The target is FliW, a flagellar assembly factor from Eubacteriales, and the binder is a nanobody.

Target sequence: MKIVFEKGLPGFENHKNFEISEIEENPKFKVVNSMDDKSVGFIAVSPFDIKKDYEIKLDADTINLLKIDKPEDVLLLNLVTLGKKLENSTVNLKAPLVMSVKNKLGVQLILQDDKYDIKEPLIGCGKDVSNF

Starting nanobody: DVQLVESGGGVVQPGGSLRLSCVASGYTFDLNFTGWYRQAPGKEREKVAHIIVEDLISYADSAKGRFTISRDESKNTVYLQMNSLRPEDTAAYYCRAYRNSGGLFYWGQGTLVTVSS

Modelled complex:
């Protein structure tokens, strides 16, 4: 799936064209890879695999940028930092990638409230690695 | 900078074995995502096996039971042991690794495996 981040990503503002793919046989992991430089890319997961009630509020600027009509047109992904084991790995829930699947547009937001952490454990309390 | 160098390819008869090695070098490198991929002439590159952290090892259906991926962190090396080789395993084999810092993916230059009778 190809997505255009017209503002780029923070730290990679000159990279606008991305391809999102699944890691075969571990499809909960996504690869977000720059088409402008194949060496640039990120591992991501759905925030709903981490917190079932994950919720963000989109402001008018974001809705206009992504040309969002309906909430169901929105795809969320959050970047992963891999540790030595899954239990040492984290996900940045404070800075989601927000995408319109219909329009193939995306932006990374930095959430302004304190509800979510930058280093949320990938494996939650009481869960095991079999979920991935 | 960071480099991945594959070795161990060659020509082998059907039913034979090869062990591929991929040595990672550079000032900061972790092997928290590593894998082997292959590309036969005229085909797209496909996954053979990967290791994600210490917990997740996965094989393509074509490799299960015949190939084993492993790594040695002390040597910054990833291995692919290939047994019971078949002519359809003929391809260039590529090592891939991911570095969390900087969000960077690396490919090796590849090593050629030819299985012919």
């Amino acid at each position: 799936m190809k997505i255009v981040f017209e503002k780029g990503l923070p730290g990679f503002e000159n990279h606008k064209n991305f391809e999102i793919s699944e890691i075969e046989e571990n499809p909960k992991f996504k690869v977000v890879n720059s088409m402008d430089d194949k060496s640039v890319g990120f591992i991501a997961v759905s925030p709903f695999d981490i917190k079932k009630d994950y919720e963000i509020k989109l402001d008018a600027d974001t809705i206009n940028l992504l040309k969002i009509d309906k909430p169901e047109d929105v795809l969320l992904l959050n970047l992963v930092t891999l540790g030595k084991k899954l239990e040492n790995s984290t996900v940045n829930l404070k800075a989601p990638l927000v995408m319109s699947v219909k329009n193939k547009l995306g932006v990374q937001l930095i959430l302004q409230d304190d509800k979510y952490d930058i280093k949320e454990p990938l494996i939650g309390c009481g869960k095991d690695v079999s979920n991935f | 900078d960071v480099q991945l160098v594959e070795s161990g390819g060659g020509v082998v008869q059907p039913g034979g074995s090869l062990r591929l090695s991929c040595v990672a070098s550079g000032y900061t490198f972790d092997l928290n995502f590593t894998g082997w991929y292959r590309q036969a002439p005229g085909k797209e590159r496909e996954k053979v096996a990967h290791i994600i952290v210490e917990d997740l090892i996965s094989y393509a259906d074509s490799a299960k039971g015949r190939f084993t991926i492993s790594r040695d962190e002390s040597k910054n090396t990833v291995y692919l042991q290939m047994n019971s080789l078949r002519p359809e395993d003929t391809a260039a084999y590529y090592c891939r690794a991911y570095r969390n810092s900087g969000g960077l993916f690396y490919w090796g230059q590849g090593t050629l495996v030819t299985v012919s009778s």

The site on FliW combines hydrophobic strand residues, including F42 and I43, with loops around E25, S39 and L82 and the helical residue L86. Numbering runs sequentially along each chain, without an antibody scheme, and all mutations are in the binder. Every structure and outcome here is a model's prediction, and no binding was measured.

## Trial 1

Problem: How does Y59H, in CDR2, compare with the starting design?

Solution: The modelled interface is essentially unchanged, so the start remains the running best. Either ring only grazes target E25, which suggests a peripheral position.

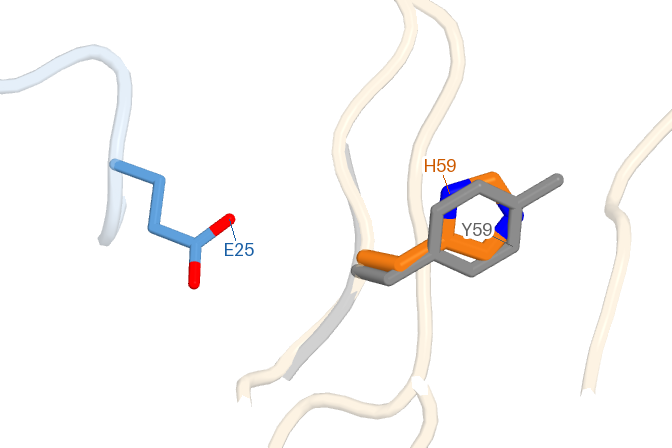
Y59H beside target E25, with the old side chain gray, the new one orange and target residues blue. In every panel, a dashed line is a polar contact in that particular model; a bond that most other predictions lack is treated as absent in the text.

## Trial 2

Problem: What does I52E/D55S do in CDR2?

Solution: The pair is expected to reduce affinity and is dropped. Binder I52 rests against target I23, N26, F29 and L82, while binder D55 hydrogen-bonds to the backbone of target L86. The variant cannot be placed reliably. A charge in that largely hydrophobic patch may be costly, but neither mutation is tested alone.

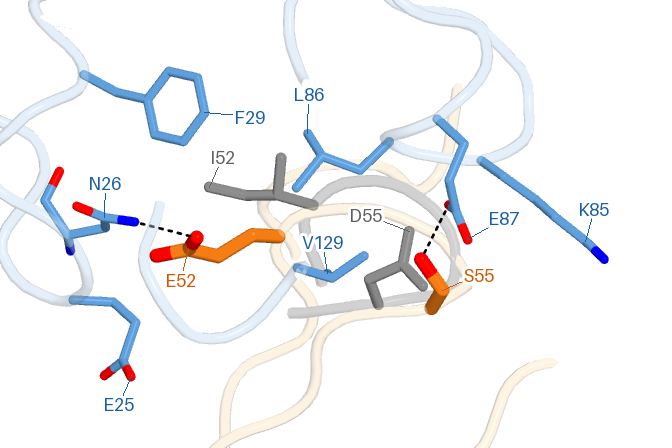
I52E/D55S with target N26, F29 and L86.

## Trial 3

Problem: How does CDR2 respond to V53L/Y59T?

Solution: This variant is predicted to bind worse, and it is set aside. Binder V53 nestles among target L82, K84, K85 and L86, whereas position 59 hardly reaches the target. Leucine may fit poorly here, though the paired change and an uncertain pose leave the cause open.

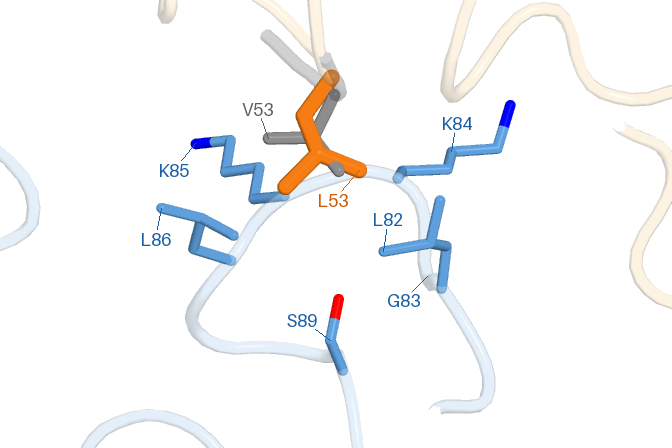
V53L with target L82, K84, K85 and L86.

## Trial 4

Problem: What follows from G103S/L104R in CDR3?

Solution: The modelled interface improves greatly, making this the running best. Binder S103 keeps glycine's backbone hydrogen bond to target G41 and adds contact with target F12 and F42. Where leucine only brushed the surface, binder R104 forms a salt bridge with target D37 and a hydrogen bond to target S39. Binder Y98 also gains a bond to the target G41 backbone. These gains apparently outweigh lost contacts at binder F33 and S58.

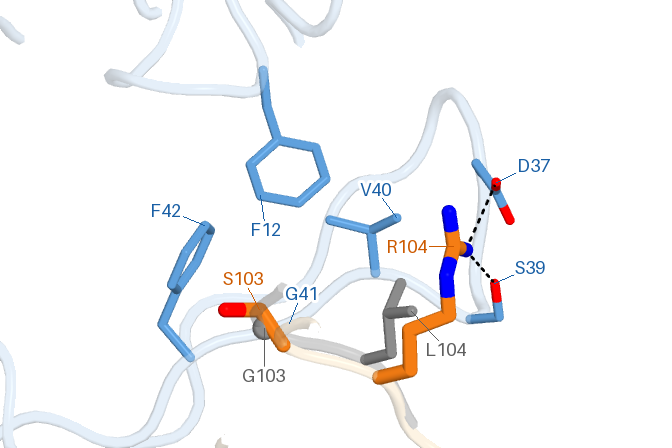
G103S/L104R with target F12, D37, S39, G41 and F42.

## Trial 5

Problem: What is the effect of S103D in CDR3?

Solution: It is computed to be unfavorable, so serine stays. Aspartate makes the same contacts, and binder E54 even gains a salt bridge to target K84, so the contacts do not explain the result. Perhaps a carboxylate is poorly solvated beside target F12 and F42.

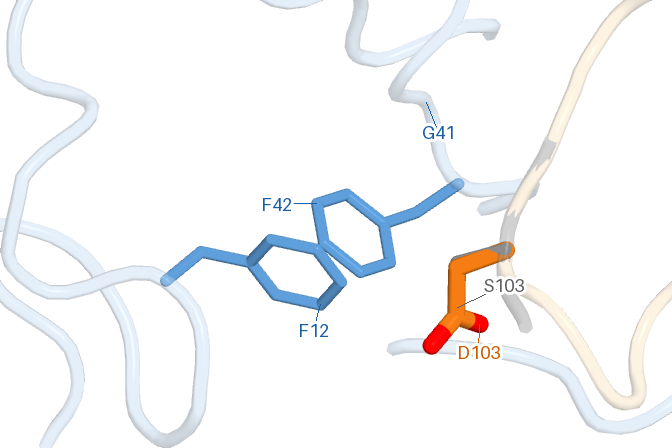
S103D with target F12, G41 and F42.

## Trial 6

Problem: How does the CDR3 mutation N100R fare?

Solution: It is expected to reduce affinity sharply and is discarded. Like asparagine, arginine touches target T81 and hydrogen-bonds to the target L82 backbone, but it no longer packs against L82. Binder N32 and H50 also lose hydrogen bonds, to target L82 and N26 respectively. The long, charged side chain may unsettle the surrounding fit.

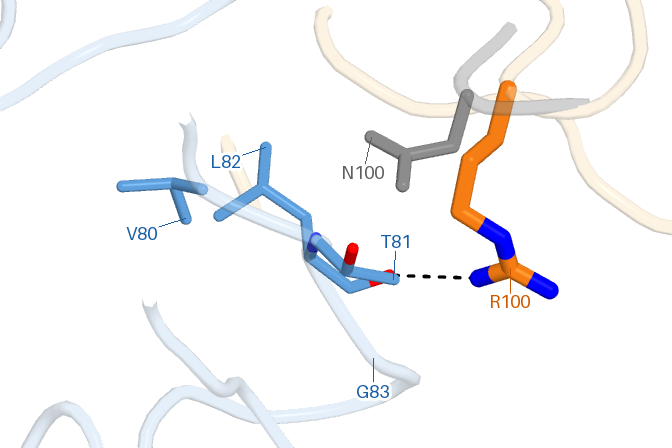
N100R with target T81 and L82.

## Trial 7

Problem: What happens with V53E in CDR2?

Solution: The variant is predicted to bind far worse, and valine is retained. Valine sits against target L82, K85 and L86, but glutamate yields no dependable pose. Despite the nearby lysines, a longer, charged side chain seems ill suited to lying beside these leucines.

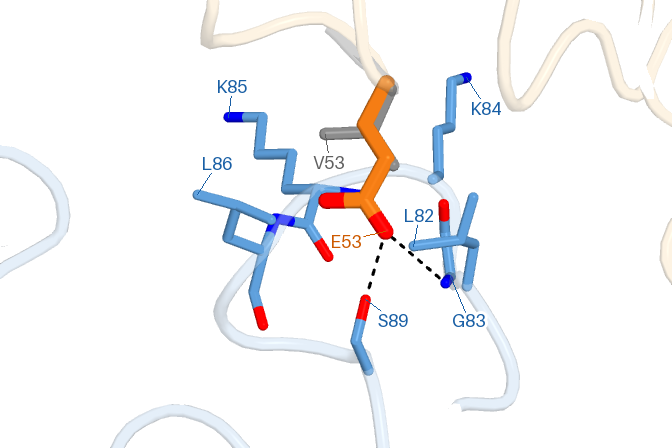
V53E with target L82, K85 and L86.

## Trial 8

Problem: What does Y98F, in CDR3, do to the running best?

Solution: Predicted affinity holds about level, and tyrosine stays. Phenylalanine gives up the hydrogen bond to the target G41 backbone, keeps contact with target I43 and adds target F42. The hydroxyl appears dispensable when the ring packs well.

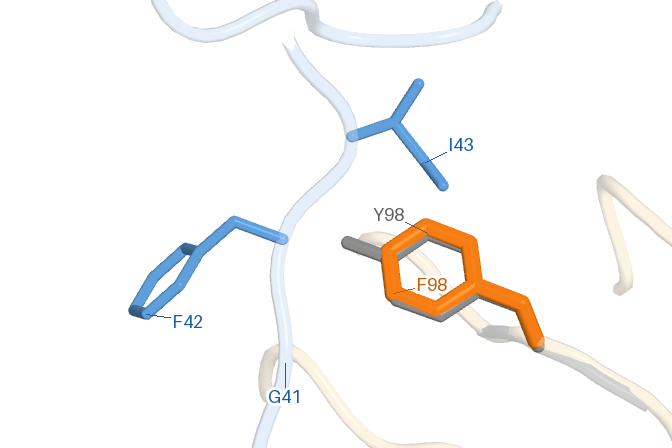
Y98F with target G41, F42 and I43.

## Trial 9

Problem: How does E54T/Y98H, spanning CDR2 and CDR3, perform?

Solution: The modelled interface deteriorates markedly, and neither mutation is kept. Histidine preserves tyrosine's contacts with target G41 and I43. Threonine, however, loses glutamate's backbone hydrogen bond with target K84 and only skims K84 and K85. Binder K47 and H50 lose polar contacts too. The loosening at position 54 is a plausible cause, but it is not isolated.

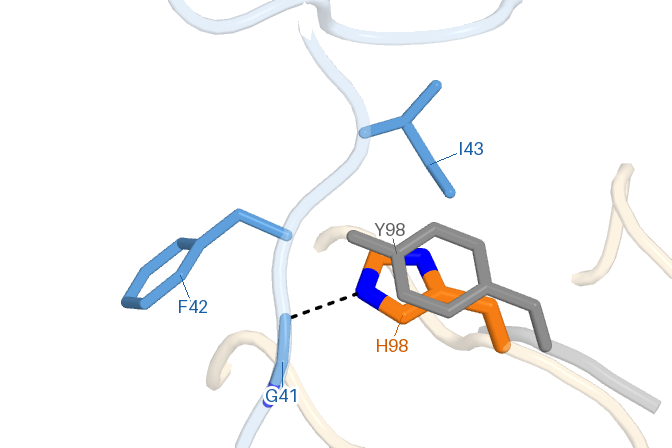
Y98H with target G41, F42 and I43.

## Trial 10

Problem: What comes of R104Y in CDR3?

Solution: The change is computed to be unfavorable, so arginine remains. Tyrosine lies against target F12, S39 and V40 but forfeits the salt bridge to target D37 and the hydrogen bond to S39. Binder Y98 also loses its bond to target G41. Polar pairing seems worth more here than aromatic packing.

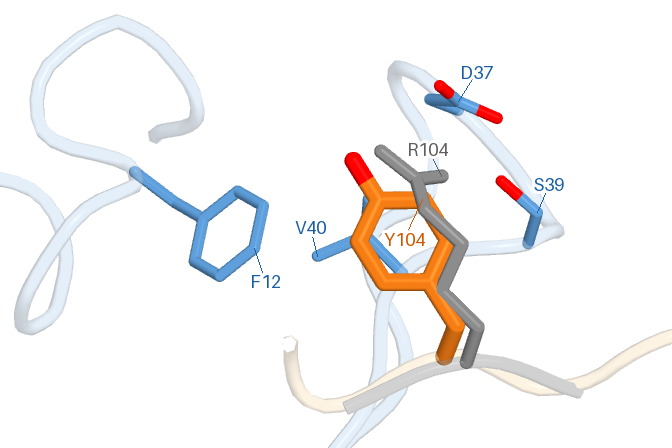
R104Y with target F12, D37, S39 and V40.

## Trial 11

Problem: How does N32Q/E54D/S103G/R104L, across all the CDRs, compare?

Solution: It is predicted to bind much worse and is not carried forward. No reliable pose emerges. The variant undoes trial 4 while altering binder N32 and E54, which hydrogen-bond to the target backbone from L82 to K84. Losing the earlier gain probably contributes, but the effects cannot be separated.

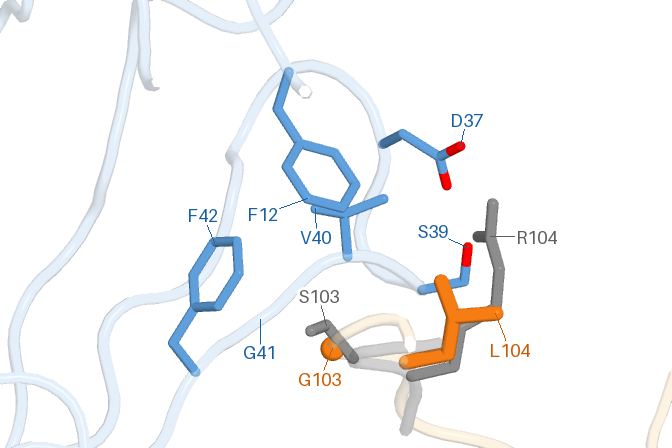
S103G/R104L with target F12, D37, S39 and F42.

## Trial 12

Problem: What is the result of V53T in CDR2?

Solution: It is expected to enhance affinity and joins the running best. Threonine stays against target K85 and L86 but leaves target L82, to which binder N32 also loses a hydrogen bond. Meanwhile binder F33 regains target I23 and I43, and binder L56 reaches target F29. Threonine's valine-like shape with added polarity may suit this partly polar spot, although its own contacts do not explain the gain.

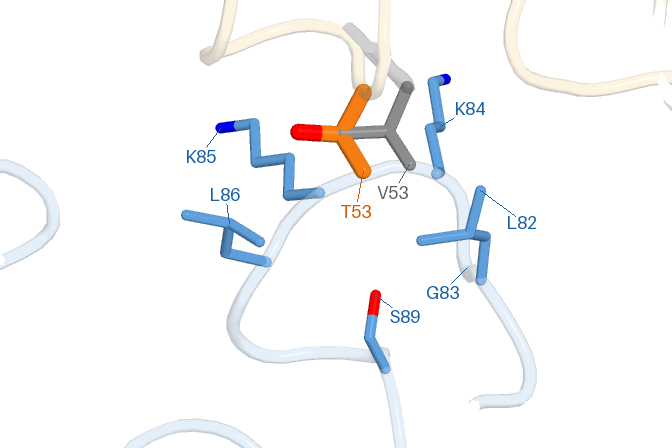
V53T with target L82, K85 and L86.

## Trial 13

Problem: What does N32V/S58G/N100Q/G102V do across the CDRs?

Solution: The modelled interface improves, and the whole set enters the running best. Binder V32 still lies against target L82 but lacks asparagine's bond to target G83. Binder Q100 preserves the contacts with target T81 and L82, including the backbone hydrogen bond. Binder G58 gives up serine's bond to target N26, and position 102 still only grazes target F12. Elsewhere, binder T53 and L56 gain packing, while binder K47 loses target E24 and E25. No single mutation can be credited.

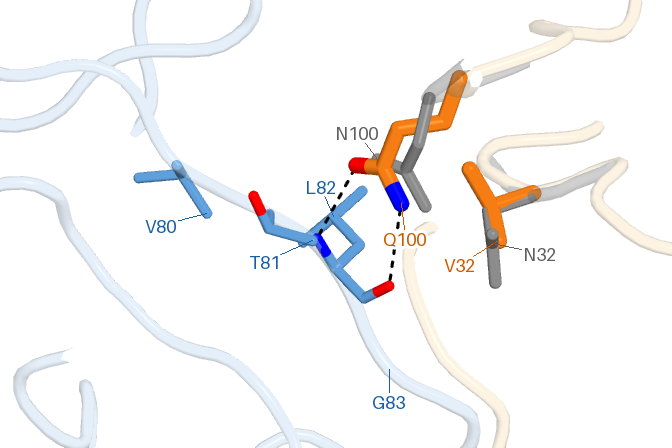
N100Q and N32V with target T81, L82 and G83.

## Trial 14

Problem: How does F33R/I52R, in CDR1 and CDR2, fare?

Solution: The pair is computed to be strongly unfavorable and is rejected. Binder F33 covers target I23 and I43, and binder I52 meets target I23, N26 and L82. With arginines there, the pose is uncertain, plausibly because bulky charged groups replace hydrophobic packing.

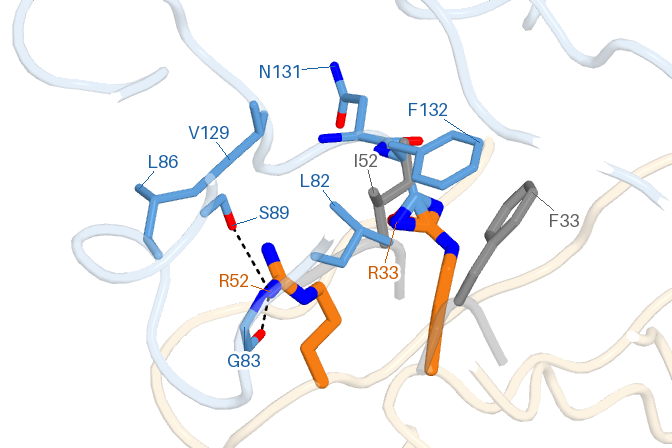
F33R/I52R with target L82, L86 and F132.

## Trial 15

Problem: What follows from I52L/E54D/L56S/Y98A in CDR2 and CDR3?

Solution: A steep drop in affinity is predicted, leaving the running best unchanged. The variant has no trustworthy pose. Serine shortens binder L56, which spans target N26, F29, L86 and F132, and alanine removes the ring beside target I43. Lost packing is a likely cause, though the changes at binder positions 52 and 54 may also matter.

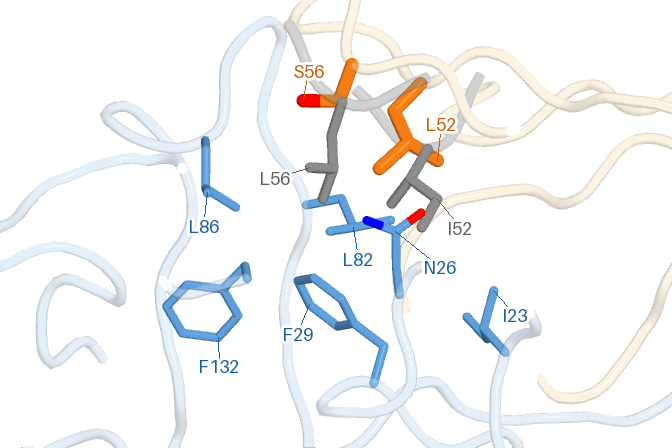
I52L and L56S, laid onto the earlier design's pose, with target I23, F29, L86 and F132.

## What the predictions favor

The overall best comes from trial 13 and carries N32V/V53T/S58G/N100Q/G102V/G103S/L104R. It is predicted to bind far better than the start, with a confidently modelled interface.

Final nanobody: DVQLVESGGGVVQPGGSLRLSCVASGYTFDLVFTGWYRQAPGKEREKVAHIITEDLIGYADSAKGRFTISRDESKNTVYLQMNSLRPEDTAAYYCRAYRQSVSRFYWGQGTLVTVSS

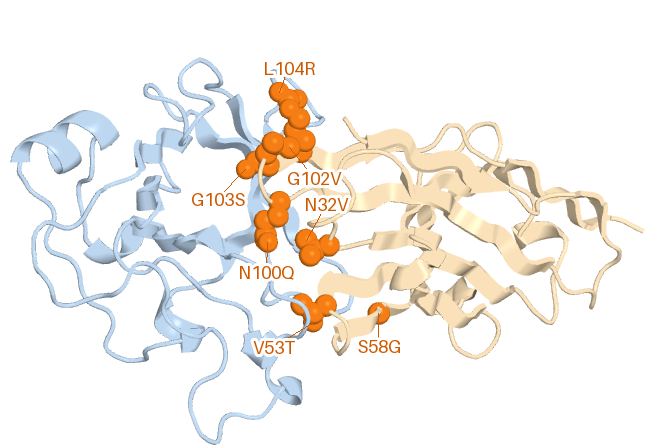
The final complex, with the target pale blue, the binder pale orange and side chains that differ from the start as orange spheres.

In CDR3, the predictions favor arginine at 104 facing target D37 and S39, serine at 103 beside target F12 and F42, and tyrosine or phenylalanine at 98 against target I43. Binder S103 and F105 bond backbone to backbone with target G41 and S39, respectively.

Around target L82 to L86, they favor compact threonine at binder position 53 and a neutral amide at 100, with binder E54 and D55 bonding to the target backbone. Hydrophobic binder residues F33, I52 and L56 cover target I23, I43, L82, F29 and F132, although the evidence for keeping them comes only from combined mutations.

The models disfavor glutamate at binder position 53, arginine at 100, aspartate at 103 and tyrosine at 104, as well as variants that put charges into the hydrophobic patch or strip away its packing.